A minibinder against a DUF4365 domain-containing protein

Our starting design is a 94-residue minibinder that meets its target, a DUF4365 domain-containing protein from Gammaproteobacteria, through strands and loops. Nothing here is measured in a lab: structures and outcomes alike are computed.

Target sequence: MSNVRGQGGSLTSHSKELVSISYMFAICAQTGLNLTEPKLDNDGVDVTLRGKGYKSYAWSKPKLDIQLKCTRFKRSNINFKSSTLSFQLKKENYNELIDLDYPSILIVHTVPTNQADWIKLTNHSIGLRYNCYWYSLMGEAELSKGSRTLKIPLSQRLTPEAAMWLMEQVASKKPIQNTGGVYV

Starting design: MEYELILERIKDEKDEMIDVQAIREKDGRKYFISGIIYKDDDGEKRFHYINEEVMENGKTYFGFTNISIPVKNYEDLKKIIDEALKKFMEEVEQ

In silico complex, binder last:
Amino acid sequence: MSNVRGQGGSLTSHSKELVSISYMFAICAQTGLNLTEPKLDNDGVDVTLRGKGYKSYAWSKPKLDIQLKCTRFKRSNINFKSSTLSFQLKKENYNELIDLDYPSILIVHTVPTNQADWIKLTNHSIGLRYNCYWYSLMGEAELSKGSRTLKIPLSQRLTPEAAMWLMEQVASKKPIQNTGGVYV
Amino acid sequence: MEYELILERIKDEKDEMIDVQAIREKDGRKYFISGIIYKDDDGEKRFHYINEEVMENGKTYFGFTNISIPVKNYEDLKKIIDEALKKFMEEVEQ
């Protein structure tokens, strides 16, 4: 499916970035967080999530860098025994995310194979298919080979509550740890 | 018990899965169970659910489980969800 174009003429690979950025903007709209203007990267997009009003925290205006990737939702990438999504991340991207002192995470947006199915319309709503999942590599060892397959917990959906929790960790100057979707 | 059940097909090139969400509202609380129907490596159809959520007064509280149960059909799914909701609601009410 590489280099396939949608009916409007844009490459499907570029359209994946747009739909995933749209997901992030929807989260921002509901939470009151802000998103920087997206920047294209090698095989995804970079965005920065910004908060304000954290006056009682160590960092009152937290910023969280996000590598935003979009991939097809495939059964072969799901391990239901461990409840994980497999996602291969290139060394260059992986090693940008391991820094303990610079808050950054991976977000993987899963989409249907068919571009025409990315949006679900009802009489009163629009849905973006499917979920985003967040994952932290903060504090991991530097990768020396070409890539690593990550096992991203399916319970780490990027929801409005997850986004607020992530920003609270950043505002508290805490390393973001993978929680399995538990936010205390 | 009464609850809303939302099913959505998740298609890839080789497999079909079903996204499942069950929603029950009672006494000012909104309970959610979310999971996926899939085929395991032996071809058995199973319901795997991960997320149990309750919303009250604009706040969300999470319970988590990692359970995979054989499921034959829609009636079987409803029985599984009934039991899961009952158990989750009891845990929340303690």

Binder I10, M17, I36 and Y38 cover an aromatic patch formed by target F73, F80 and Y130. Binder H48 and N66 hydrogen-bond to the target loop spanning F80 to S83, and binder E8 forms a salt bridge with target R129. Further along, binder I50, F62 and F64 rest against the surface around target S155 and E161.

Candidate 1. M55I seems to help predicted binding greatly, and it becomes the running best. On the binder's fourth strand, methionine has no lasting contact with the target, whereas isoleucine packs against target E161. Its branched side chain suits a strand and may hold this surface steady, even though binder E53 now lies near the like charge of E161.

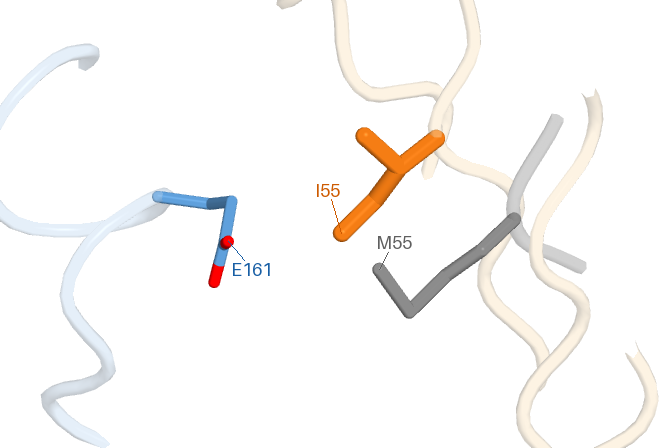
M55I beside target E161, with the old side chain gray, the new one orange and the target's residues blue. Dashes in these pictures mark polar contacts in a single prediction; some don't hold up in repeat predictions, and the text doesn't count them.

Candidate 2. Now D15G+E53V+F62V versus the running best: the variant is predicted to bind far more weakly. Before, binder loop residues D15 and F62 lean on the target, D15 on R75 and F62 on E161 and Y183, while binder E53 sits near target E161. Afterward the complex cannot be placed with confidence, so we cannot tell which replacement is responsible.

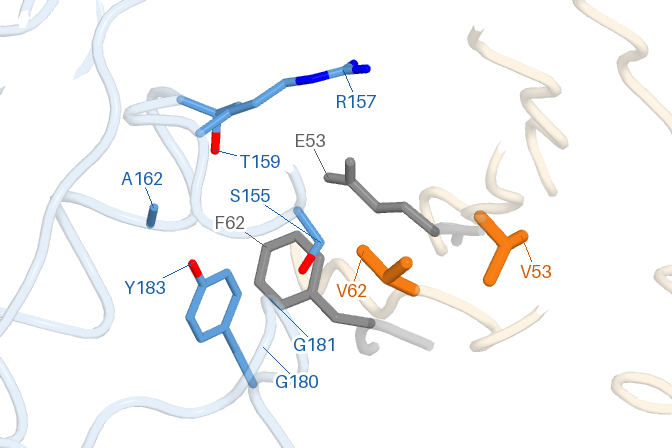
F62V and E53V, with target residues including S155, R157 and Y183.

Candidate 3. With D12L+S34E+E53Q, predicted binding is sharply diminished. Binder E34, on the third strand, gains a salt bridge to target R157 and a hydrogen bond to target N131, and binder Q53 sheds the repulsion from target E161. But leucine in the binder's loop cannot make D12's hydrogen bond to the backbone of target R75. The pose shifts and binder I10 leaves target F73 and Y130, a loss that may outweigh the gains.

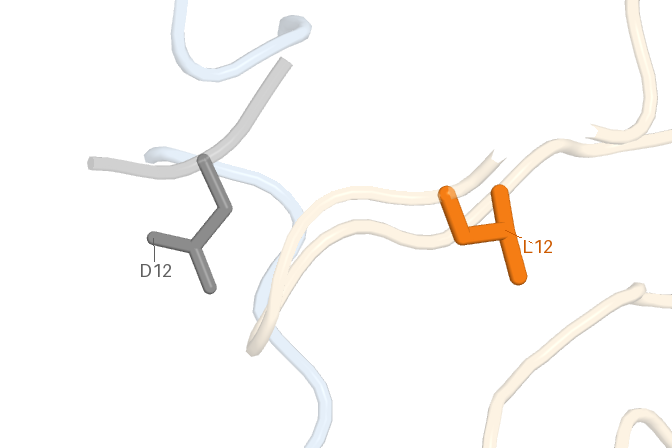
D12L, with the old binder laid onto the new pose and no target residue close enough to draw.

Candidate 4. The E91K variant is built from the running best and is predicted to be the stronger binder, so we keep it. This position in the binder's helix has no steady target contact with either side chain, and binder H48 even loses its hydrogen bond to target F80. The contacts do not explain the gain.

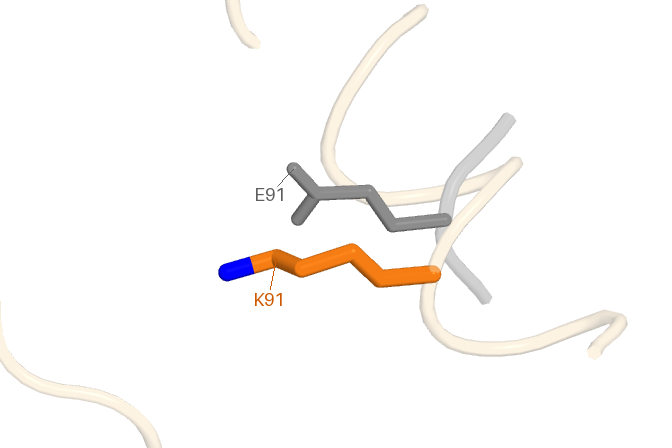
E91K, with no target residue close enough to draw.

Candidate 5. Q21E is compared with the running best, and its predicted binding is judged much worse. Glutamine on the binder's second strand only grazes target R157, and glutamate, despite its complementary charge, finds no partner. The pose shifts, bringing a salt bridge from binder D41 to target R75 but pulling binder I10 off target F73 and binder M17 off target F80. Uncovering those rings is a plausible cost.

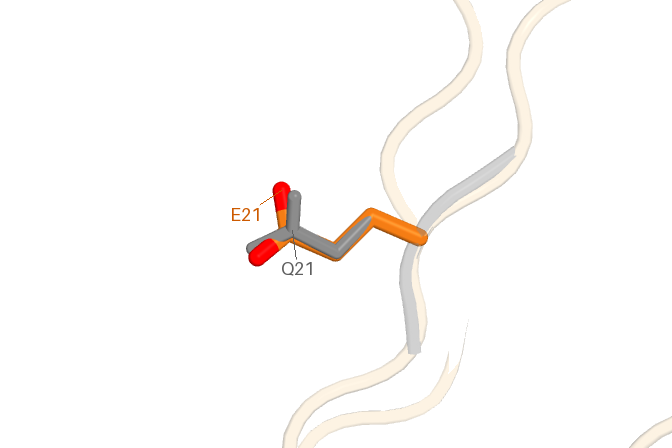
Q21E, with the old binder laid onto the new pose and no target residue close enough to draw.

Candidate 6. E8Q+I55A+F64L seems to hurt predicted binding. Neutral glutamine on the binder's first strand gives up salt bridges to target K120 and R129. Alanine no longer reaches target E161, and leucine loses the phenylalanine's packing on target S83 and S155. Candidate 1 makes position 55 a suspect, but the three effects cannot be separated.

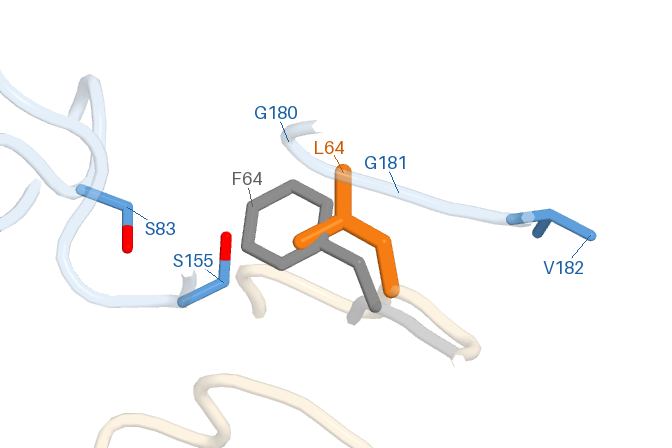
F64L, with target S83, S155 and G180 to V182.

Candidate 7. So, E8D+K39V+N51M versus the running best: the variant is expected to bind far more weakly. Binder D8 keeps both salt bridges, and binder V39 keeps its backbone hydrogen bond to target R75. On the fourth strand, methionine trades N51's hydrogen bond to the backbone of target S155 for packing on S155 and R157. These modest changes do not readily explain so large a drop.

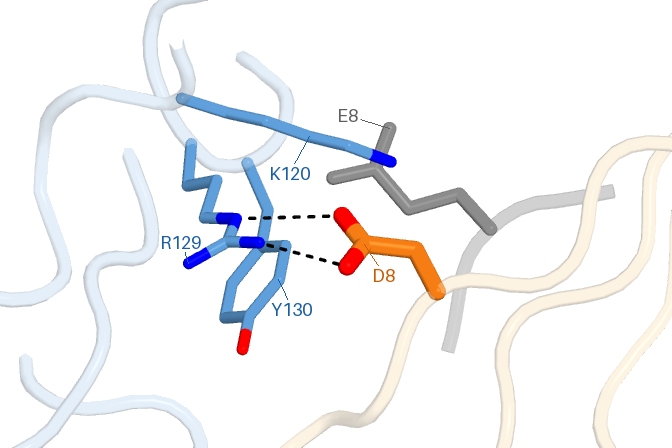
E8D, with target K120, R129 and Y130.

Candidate 8. With F64W, predicted binding is essentially preserved, and the running best stands. Phenylalanine in this binder loop packs on target S83 and S155, while the larger tryptophan only brushes target S155 and G180. That packing appears to be dispensable.

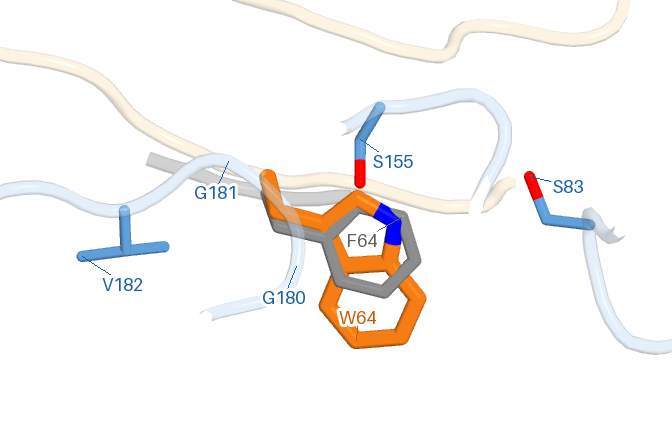
F64W, with target S83, S155 and G180 to V182.

Candidate 9. The D19G variant, built from the running best, is predicted to be neither stronger nor weaker, and we leave it. Aspartate on the binder's second strand hardly reaches target N131, so there is probably little to lose. New contacts elsewhere, including a salt bridge from binder E53 to target R157, bring no net benefit.

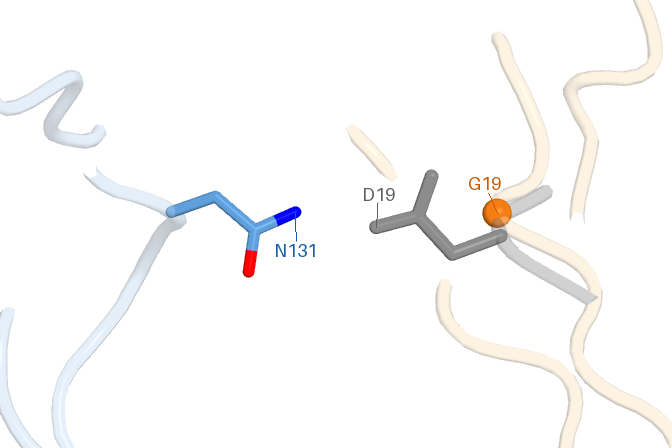
D19G beside target N131.

Candidate 10. D19Q+N51S+F64P is judged better in predicted binding, and all three replacements go forward. The longer, neutral glutamine hydrogen-bonds to target N131 and packs on target F73. Serine and proline largely withdraw from target S155, while binder E8 gains packing on target Y130, and binder K11 on target D117 and R129. The binder may be settling better on that side, though no single replacement can take the credit.

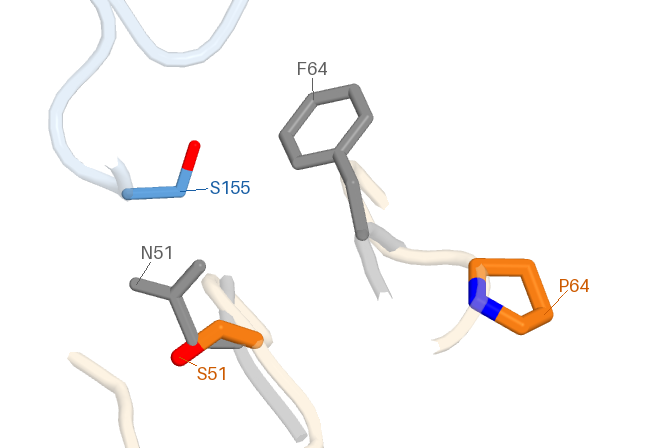
F64P and N51S near target S155, with the old binder laid onto the new pose.

Candidate 11. T60A seems not to matter for predicted binding, so threonine stays. On the binder's fifth strand it packs against target Y183, which alanine scarcely reaches. This side-chain contact apparently contributes little.

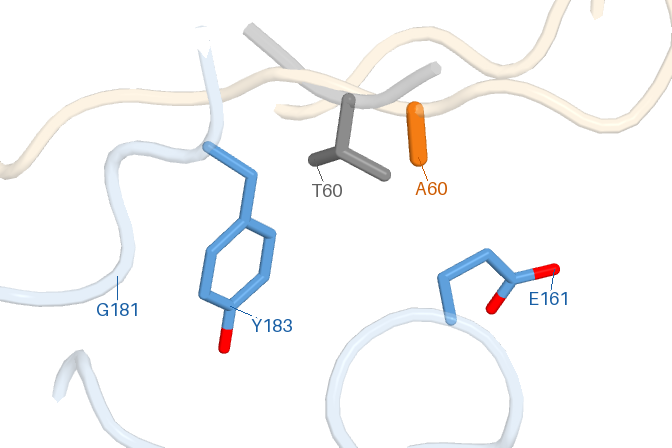
T60A, with target E161, G181 and Y183.

Candidate 12. Next, M17L+F62G+A84L versus the running best: the variant is predicted to bind more tightly, and takes its place. Binder L17 keeps methionine's contact with target R75 and exchanges target I78 for F73, a natural partner for leucine. Binder L84, in the helix, stays clear of the target. Glycine gives up F62's packing on target S155 and G180 to V182, but binder K59 and Y61 now reach target V184, and binder T60 pairs backbone to backbone with target Y183. Removing the ring may let the target's tail lie along the binder's strand, although no variant isolates this.

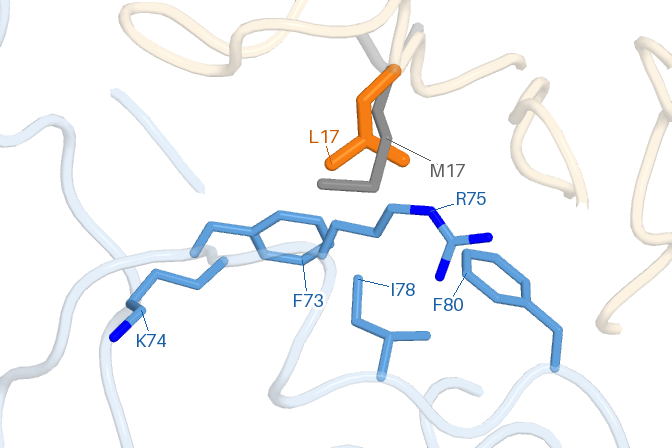
M17L, with target F73, K74, R75, I78 and F80.

Candidate 13. With R9W+L17D+E53Q, predicted binding is diminished. Binder position 9 only skims target Y130 with either side chain, and binder Q53 adds a hydrogen bond to the backbone of target G181. Binder D17 forms a salt bridge with target R75 but loses target F73. A charge may be a poor substitute for nonpolar cover on that ring.

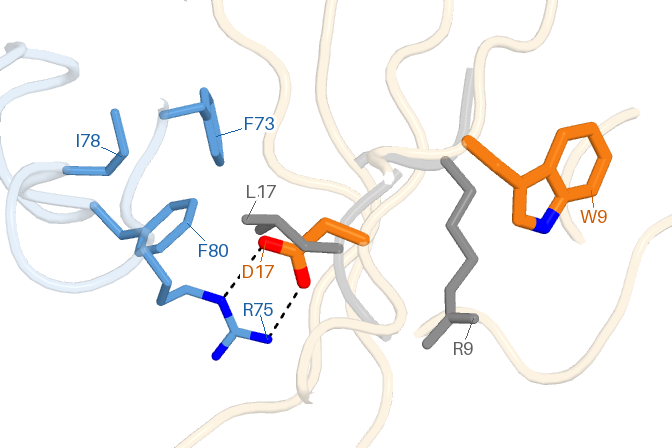
L17D and R9W, with target F73, R75, I78 and F80.

Candidate 14. The E8D+L17M+Q19E variant, built from the running best, is predicted to be the weaker binder. Binder M17 and E19 keep their predecessors' contacts. The shorter D8 holds its salt bridges but no longer packs on target K120 and Y130. Binder K59 also loses target V184, and binder T60 its backbone pairing with target Y183. Either the shorter reach or the loosened tail could account for the decline.

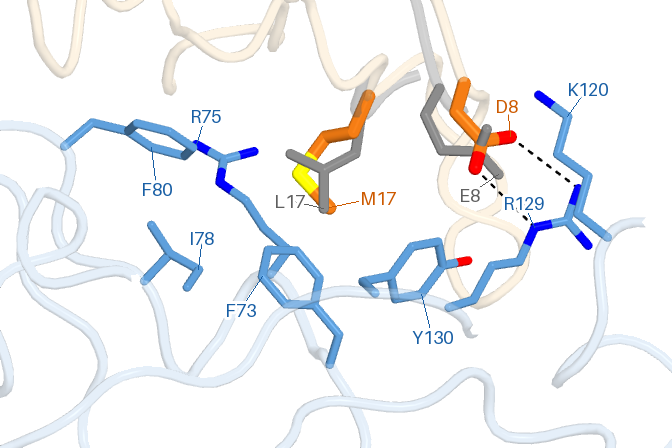
E8D and L17M, with target residues including F73, R75, K120, R129 and Y130.

Candidate 15. Set against the running best, G63P is judged worse in predicted binding. Glycine in this binder loop lightly touches target G180 and V182, and proline only V182. Binder K59 loses target V184, and binder N66 loses target S82. Proline's rigid backbone may disturb the strands on either side.

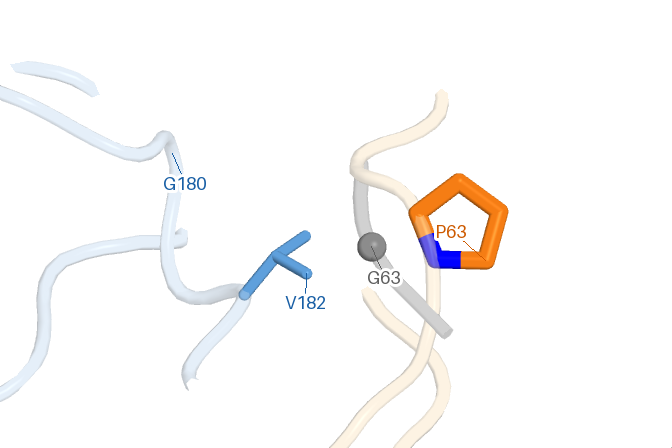
G63P, with target G180 and V182.

Candidate 16. Q19Y seems to make little difference to predicted binding, and glutamine stays. Tyrosine exchanges the hydrogen bond to target N131 for packing on target Y130, which binder E8 relinquishes. Together with candidate 9, this suggests a tolerant position.

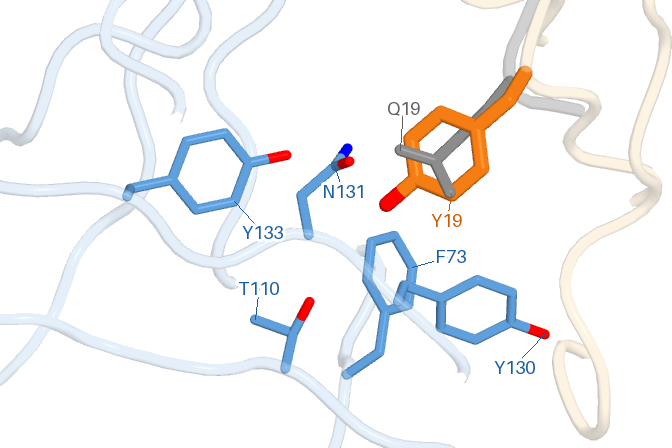
Q19Y, with target residues including F73, Y130 and N131.

The overall best is candidate 12, carrying M17L+D19Q+N51S+M55I+F62G+F64P+A84L+E91K. Its modelled interface is confident, and it is predicted to bind far better than the start.

Final design: MEYELILERIKDEKDELIQVQAIREKDGRKYFISGIIYKDDDGEKRFHYISEEVIENGKTYGGPTNISIPVKNYEDLKKIIDELLKKFMEKVEQ

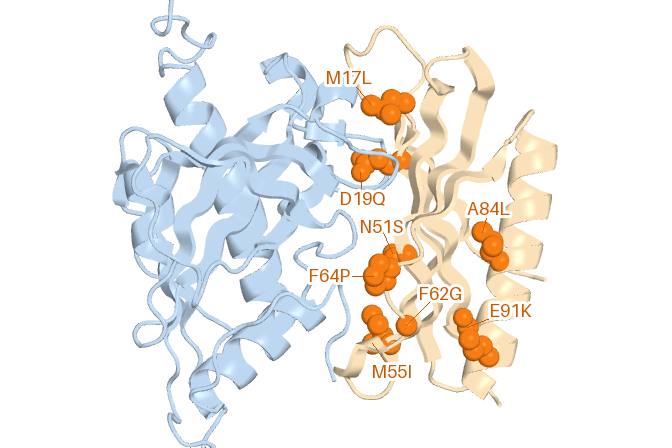
The whole final complex, with the target pale blue, the binder pale orange and the side chains that differ from the start as orange spheres.

So what does this target want? The predictions favor nonpolar cover over target F73, F80 and Y130, supplied by binder I10, L17, I36 and Y38, and isoleucine at binder position 55 against target E161. They favor glutamate at binder position 8, long enough to pack on the target while pairing with its K120 and R129. Polar binder residues H48 and N66 hold the target loop around S83, and binder I50 rests on target L154 and S155, though none of these three is tested by replacement. Glycines at binder positions 62 and 63 accompany the pairing of binder residues 59 to 61 with the target's tail, and lysine at 91 helps for reasons the contacts do not show. Binder positions 19 and 64, and the side chain at 60, allow some freedom. The predictions argue against glutamate at 21, proline at 63, and gaining a salt bridge at the price of uncovering target F73.